The target is a bacterial DUF4276 family protein, or possibly one domain of it.

Target sequence: MSYKQLFIFVEGNNDERFFERVVKPKLEEKYNEVKLWKYAQVKDTKIDSFIKSIKAMKAEYIFVADINNTQCVTAKKQEIQSKFKEIDKNKIIVVVKEIESWYLAGLDSASCKQLKIRCVENTNSITKEQFRALIPKKFDSEIDFMLEILKLFSIEIAKQKNMSFRYFFEKYDCKV

Starting design, a 72-residue minibinder: SDFSDFFNKEILDMLLEILENSDVSEEDFDRLLEEVESMLAKAKKGNMSDKQVEKEIKKMIKKFFGINKDEA

The predicted pose of the binder on its target:
């Protein structure tokens, strides 16, 4: 019988939290197993060995990276390909601008009002620093704020507010 | 191909466990992976069962890492 594994390489804890809550449940409709793997503290050669093993055993993967200050998506993908010999360009997903912009993208007007934040209509340019500036004083930490965002998160709203999220979600939307 | 997706999944899980949790260099690990791929190719030609192949892969892993888990 078919058994489909998907590995999602994410940089750090904020990315992992987002993918675990928002993305993994949707992909589990298409894959028997979806595993998140954090790469921020991992040597490039070890990441290559991971990818090589996945490909050799005919499993699938996605490599997620923030665009940050790179001039365009194509340039970011080229940068990543220069670091990892085994990586396939079509498996690279570029987040614009940083994962925090995807968090904010899921909030509609009612959710923003509930969190007592200014509702941003387009998150394509939102930086990590701008995200932190929005955190209401009532939250003890950035993590607590992010967890509340995820409770209120709407995929359909996020597809409207962030183009890289829309591209990713439509590319990997659930089949059937 | 000749091996089930679930069998491939079990082999991959073993390989990734080694890569994550051992002191083996990436160079030595990649050599192990090449040997595993070679064994799978031979087993396909020789009509080996999944259990026979799993046994041989476990021997390869033991050879590479039973010695490399030294007490020194």
């Amino acid at each position: 019988m078919s058994y489909k594994q998907l590995f999602i390489f994410v940089e750090g804890n904020n990315d992992e939290r987002f993918f675990e809550r928002v993305v993994k449940p949707k992909l589990e409709e298409k894959y028997n197993e979806v595993k998140l793997w954090k790469y921020a503290q991992v040597k490039d050669t070890k990441i290559d060995s991971f990818i090589k093993s996945i490909k050799a055993m005919k499993a699938e993967y996605i490599f997620v990276a923030d665009i940050n200050n790179t001039q365009c998506v194509t340039a970011k993908k080229q940068e990543i390909q220069s670091k990892f010999k085994e990586i396939d360009k079509n498996k690279i997903i570029v987040v614009v601008k940083e994962i925090e912009s995807w968090y904010l993208a899921g909030l509609d007007s009612a959710s923003c009002k509930q969190l007592k934040i200014r509702c941003v209509e387009n998150t394509n340019s939102i930086t990590k620093e701008q995200f932190r500036a929005l955190i209401p004083k009532k939250f003890d930490s950035e993590i607590d704020f992010m967890l509340e965002i995820l409770k209120l998160f709407s995929i359909e709203i996020a597809k409207q507010k962030n183009m890289s999220f829309r591209y990713f979600f439509e590319k990997y939307d659930c089949k059937v | 191909s000749d091996f089930s997706d679930f069998f491939n999944k079990e082999i991959l899980d073993m390989l990734l466990e080694i890569l994550e949790n051992s002191d083996v260099s990436e160079e030595d690990f990649d050599r192990l992976l090449e040997e595993v791929e070679s064994m799978l190719a031979k087993a396909k030609k020789g009509n080996m069962s999944d259990k026979q192949v799993e046994k041989e892969i476990k021997k390869m892993i033991k050879k590479f890492f039973g010695i490399n888990k030294d007490e020194a």

Every structure and effect on binding described here comes from computation rather than experiment.

## Design 1

F6L, D13N and L16K alter the binder's first helix. F6 rests on target Y3, D13 bonds to target Q5 and K35, and L16 lies against target F7 and F50. Computationally, this variant binds less well than the start, which remains the working design. N13 reduces the salt bridge with target K35 to a hydrogen bond, and K16 trades target F7 for W37. Either change could contribute.

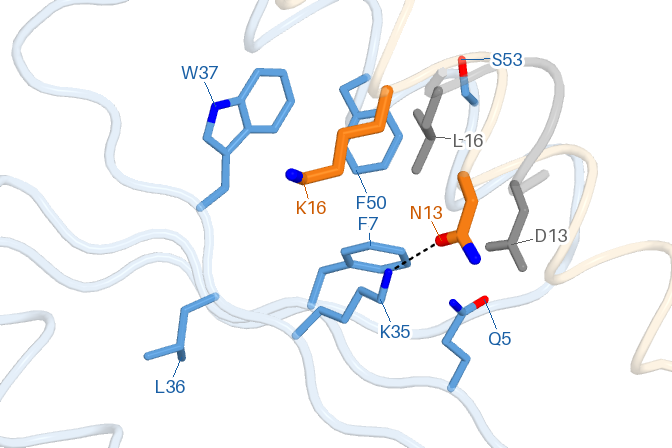
L16K and D13N near target F7, K35, W37 and F50, with old side chains gray, new ones orange and target residues blue. Throughout, dashed lines are the polar contacts of just the one model drawn; only those that persist from model to model count as bonds in the text.

## Design 2

F6L and D13N now accompany L12A, which shortens a leucine nestled among target F7, S53, I54 and M57. With these in place, predicted binding is far worse, and no reliable pose emerges. Alanine may leave this largely hydrophobic patch underfilled in this background.

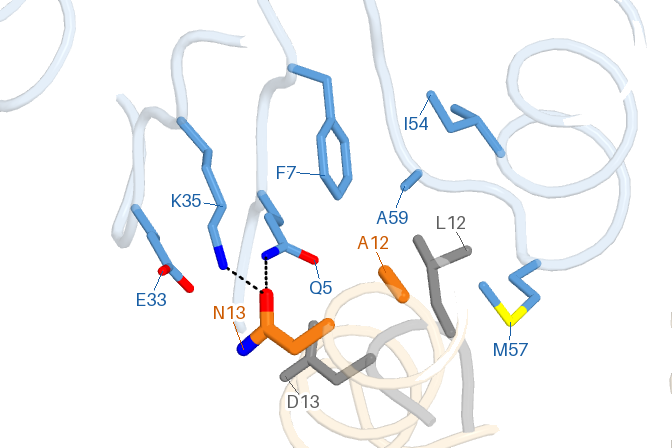
L12A and D13N near target F7, K35, I54 and M57.

## Design 3

F6L and D13N are paired with K9A, removing a lysine that lies against target Y3 and Q5. Introducing them leaves predicted affinity about level, and the working design stands. A9 still touches target Y3, while N13 hydrogen-bonds to target Q5, E33 and K35. The shared pair is tolerable here, which casts suspicion on L16K and L12A in the earlier combinations.

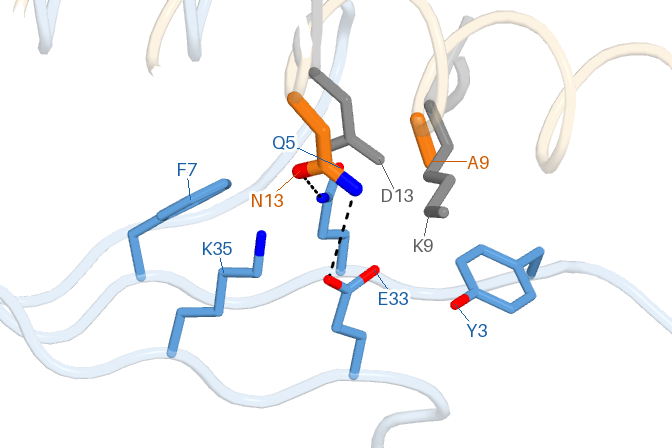
D13N and K9A near target Y3, Q5, E33 and K35.

## Design 4

The substitutions are D5G, F6M, L15H and E26M. Binder D5 and F6 contact target Y3, L15 touches target M57, and E26, on the second helix, forms a salt bridge with target K43. Modelled binding is far worse than that of the working design, with no dependable pose. Glycine may loosen the helix, and methionine cannot form the salt bridge, but neither effect is isolated.

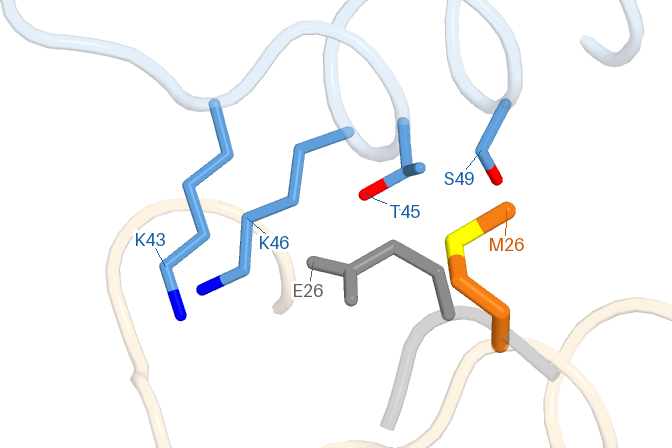
E26M near target K43, T45, K46 and S49.

## Design 5

L12M, L33I and V36A change the leucine beside target F7, another against target K52 and S53, and a valine that grazes target M57. The prediction is a much poorer binder. M12 adds target F50 to its neighbours and I33 keeps the leucine's contacts, but binder F6 moves from target Y3 to M57. This rearrangement may be costly, though the contacts do not clearly explain so large a loss.

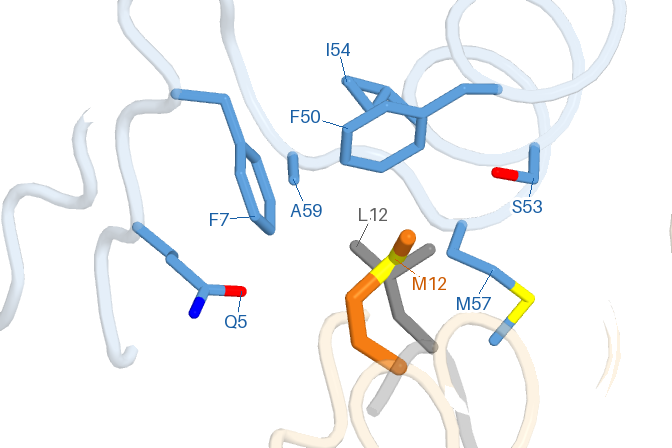
L12M near target F7, F50, I54 and M57.

## Design 6

L12I and E26D come with L19F and L33Y. Binder L12 adjoins target F7, E26 pairs with target K43, L19 lies against target K46, S49 and F50, and L33 meets target K52 and S53. Predicted binding falls sharply, and the pose is uncertain. The aromatic rings may be too bulky where leucines fit.

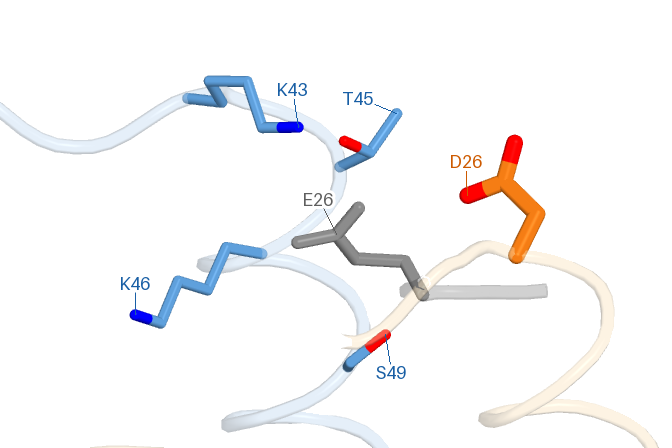
E26D near target K43 and K46, with the variant laid onto the earlier design's pose.

## Design 7

E20K and E26R reverse the charges of glutamates that bond to target W37 and K43, respectively. E37M and L40I alter residues touching target A56 and M57. Computationally, the variant binds comparably to the working design, which is retained. K20 rests on target W37, and M37 and I40 both touch target M57. R26 finds a new salt-bridge partner in target D48, suggesting that this position can use either charge.

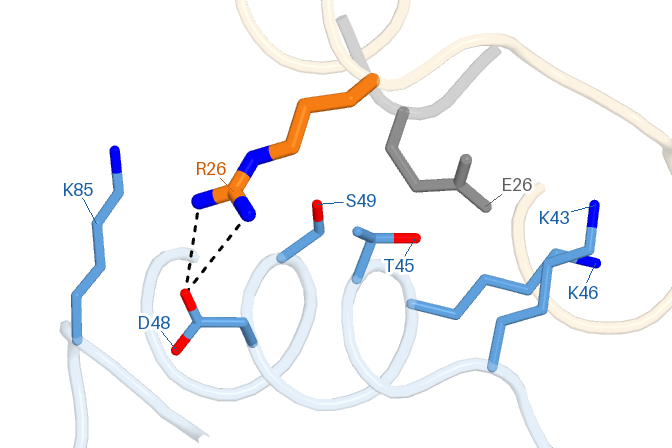
E26R near target K43, D48 and K85.

## Design 8

K9R, I11T, L19Y and E37Q replace residues contacting target Y3, M57, F50 and A56, respectively. The binder is expected to bind far worse, and it adopts no convincing pose. A ring at binder position 19 again accompanies a large loss, although threonine also makes the contact at position 11 less hydrophobic.

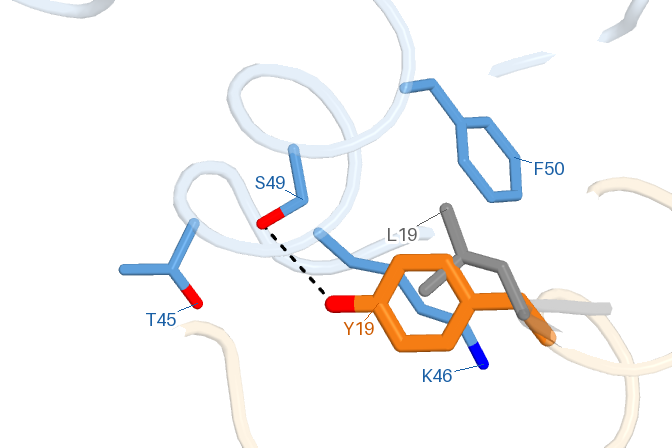
L19Y near target K46, S49 and F50.

## Design 9

E20R and D30Q replace hydrogen-bonding partners of target W37 and S49, while L40Y enlarges a leucine touching target M57. Introducing them greatly lowers predicted affinity and leaves the pose unresolved. Tyrosine might crowd the methionine, but there are no reliable contacts to establish a cause.

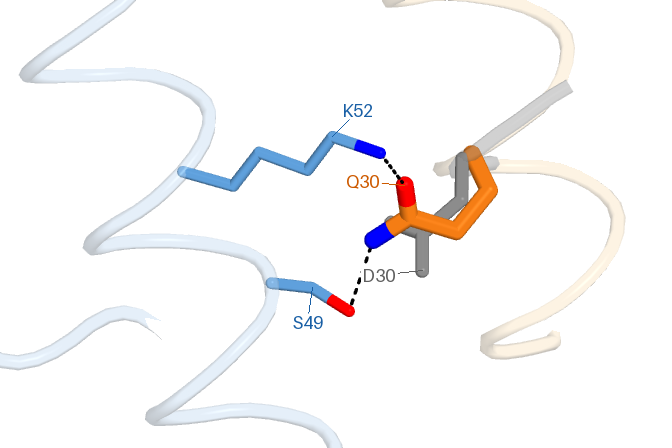
D30Q near target S49 and K52.

## Design 10

N8R, L40M and E71S change an asparagine that only brushes target M57, a leucine resting on it, and a third-helix glutamate with no lasting target contact. Predicted binding is better than that of the start, and this becomes the working design. R8 lies along target M57 and K58 and hydrogen-bonds to the M57 backbone. M40 also touches that methionine, while S71 stays clear. Arginine's longer reach plausibly helps, though the gain belongs to the group.

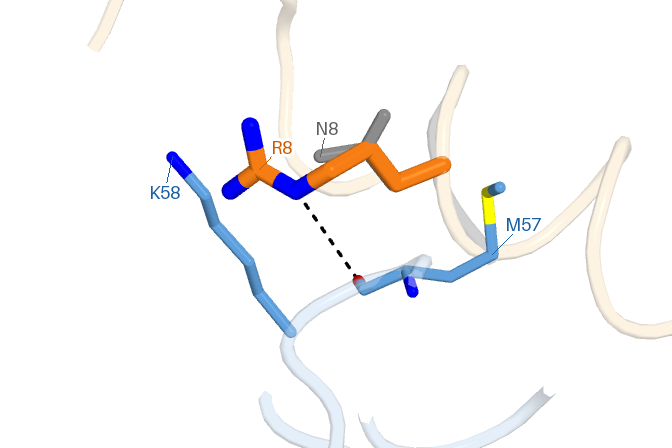
N8R near target M57 and K58.

## Design 11

D5S, K9A, L16K and E26K are added. Binder D5 contacts target S2 and Y3, K9 now pairs with target E33, L16 lies against target F7 and F50, and E26 pairs with target K43. The prediction is a better binder, so all four enter the working design.

S5 keeps a hydrogen bond to the target Y3 backbone, and A9 still touches target Y3 and Q5. K26 forms a salt bridge with target D48 and a hydrogen bond to target S49, while R8 loses its backbone bond. K16 spans target F7, W37 and F50, presumably through its hydrocarbon stem. It lacks the F7 contact in design 1, so its value may depend on its neighbours.

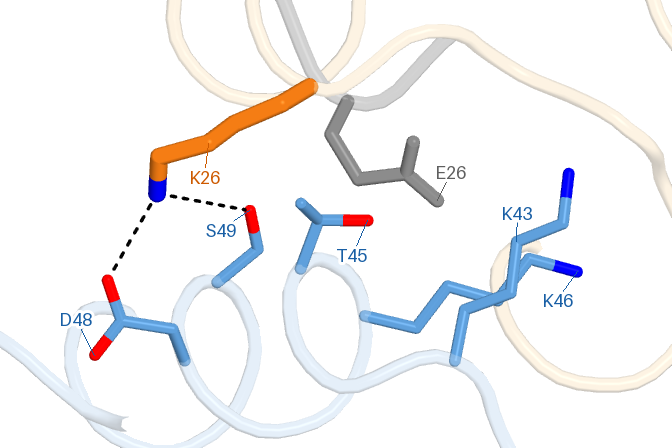
E26K near target K43, D48 and S49.

## Design 12

R8F, L19D, D30H and L33Q affect both contacting helices. Binder R8 touches target M57, L19 meets target W37, K46 and F50, D30 bonds to target S49, and L33 lies against target K52, S53 and A56. Binding is predicted to drop steeply, with no trustworthy pose. Burying aspartate against aromatic rings is a plausible cost among several.

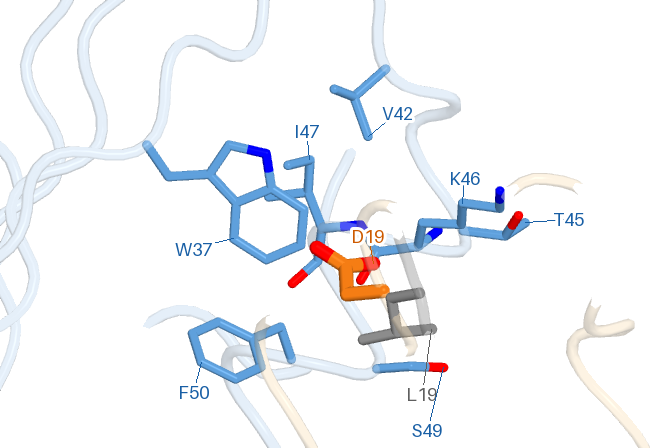
L19D near target W37, K46 and F50, with the variant laid onto the earlier design's pose.

## Design 13

L12A trims the leucine among target F7, F50, S53, I54 and M57. D13N neutralizes the partner of target K35, and E37L changes the residue touching target A56. Computationally, binding is comparable to that of the working design, which stays. A12 retains only target F7 and M57, N13 bonds to target Q5 and E33, and L37 keeps target A56. Unlike design 2, this combination tolerates alanine, perhaps because other contacts compensate.

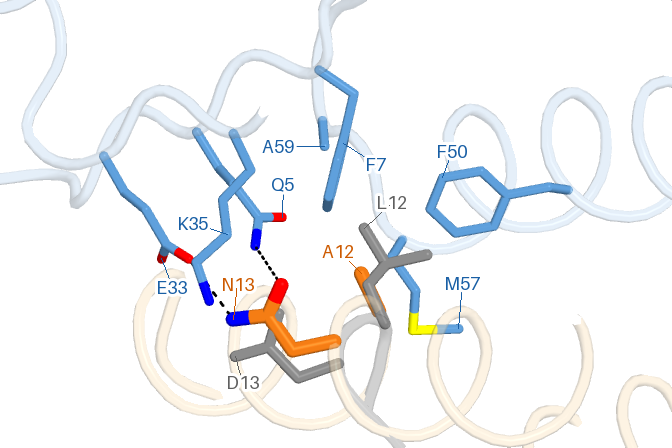
L12A and D13N near target Q5, F7, E33 and M57.

## Design 14

The substitutions are A9Y, D13E, F29Q and E37W. The original residues meet target Y3, K35, S49 and A56, respectively. With these in place, expected binding is far worse, and no pose is credible. The new rings may crowd the interface, or losing binder F29 may weaken the packing of the second helix.

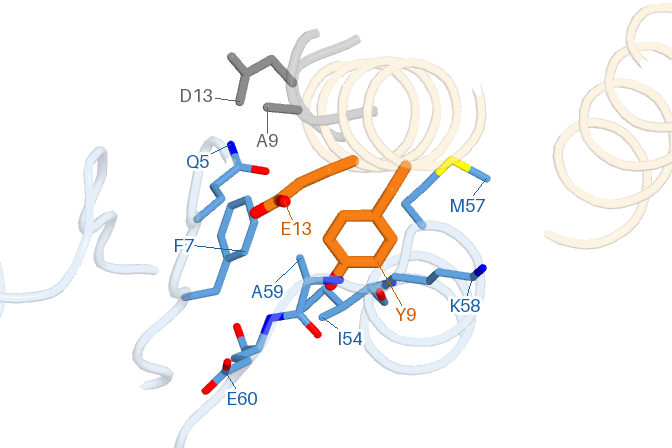
A9Y and D13E near target Q5, F7 and M57, with the variant laid onto the earlier design's pose.

## Design 15

R8E and E37D alter residues beside target M57 and A56, while D13E and D23E lengthen the salt-bridge partners of target K35 and K43. Introducing them lowers predicted affinity substantially. E8 still touches target M57. E13 keeps target K35 but loses Q5, E23 disengages, and D37 scarcely reaches the target. Binder K16 also leaves target F7, and K26 loses target D48. These losses suggest that side-chain length matters even when charge is conserved.

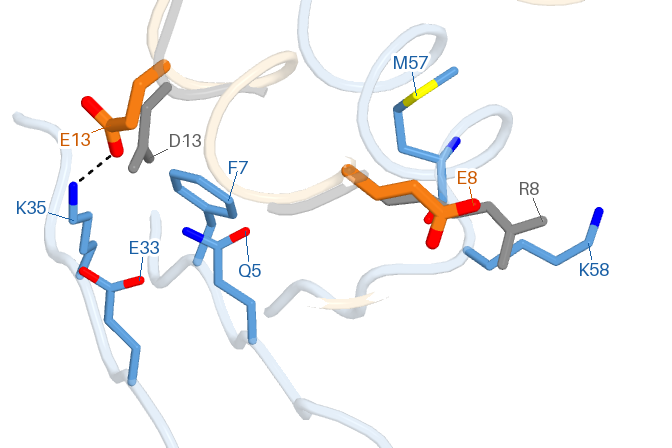
D13E and R8E near target Q5, K35, M57 and K58.

## Design 16

F6Y, L12A and E20L change the residues resting on target Y3, F7 and W37, respectively. Modelled binding is worse than that of the working design. Y6 and L20 keep their partners, but A12 again gives up target F50, S53 and I54. Binder K16 loses target F7 and W37, and L19 also leaves W37. Alanine may be harder to tolerate when nearby packing also thins.

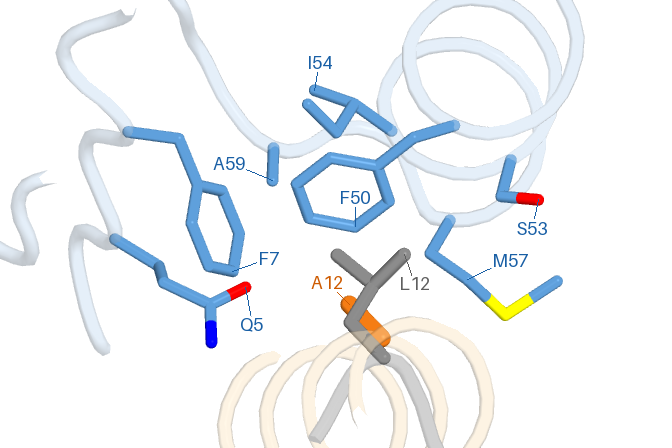
L12A near target F7, F50, I54 and M57.

## What the predictions favor

Design 11 is the best overall, carrying D5S, N8R, K9A, L16K, E26K, L40M and E71S. It has a confidently modelled interface and is predicted to bind far better than the start.

Final sequence: SDFSSFFRAEILDMLKEILENSDVSKEDFDRLLEEVESMMAKAKKGNMSDKQVEKEIKKMIKKFFGINKDSA

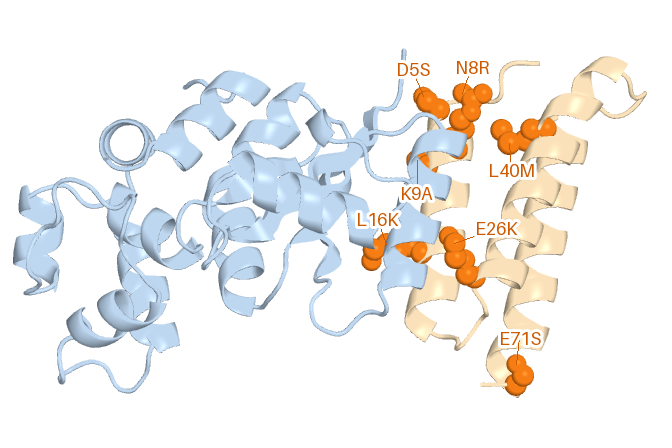
The final complex, with the target pale blue, the binder pale orange and side chains that differ from the start as orange spheres.

The predictions favor covering the target's hydrophobic F7, W37, F50, I54 and M57 with aliphatic side chains. On the binder, this means leucine at 12 and 19, supported by I11, M40 and the stems of R8 and K16, with L33 against target K52, S53 and A56. Alanine at 12 is tolerated only in some combinations. Binder F6 covers target Y3, and small residues suffice at 5 and 9.

Around this core, the favored polar residues are aspartate or asparagine at binder position 13 for target Q5 and K35, aspartate at 23 for target K43, and lysine at 26 for target D48. The predictions discourage aromatic or acidic residues at 19, replacing L33 or D30, and lengthening D13 or D23. Because these substitutions all occur in groups, each caution remains an inference.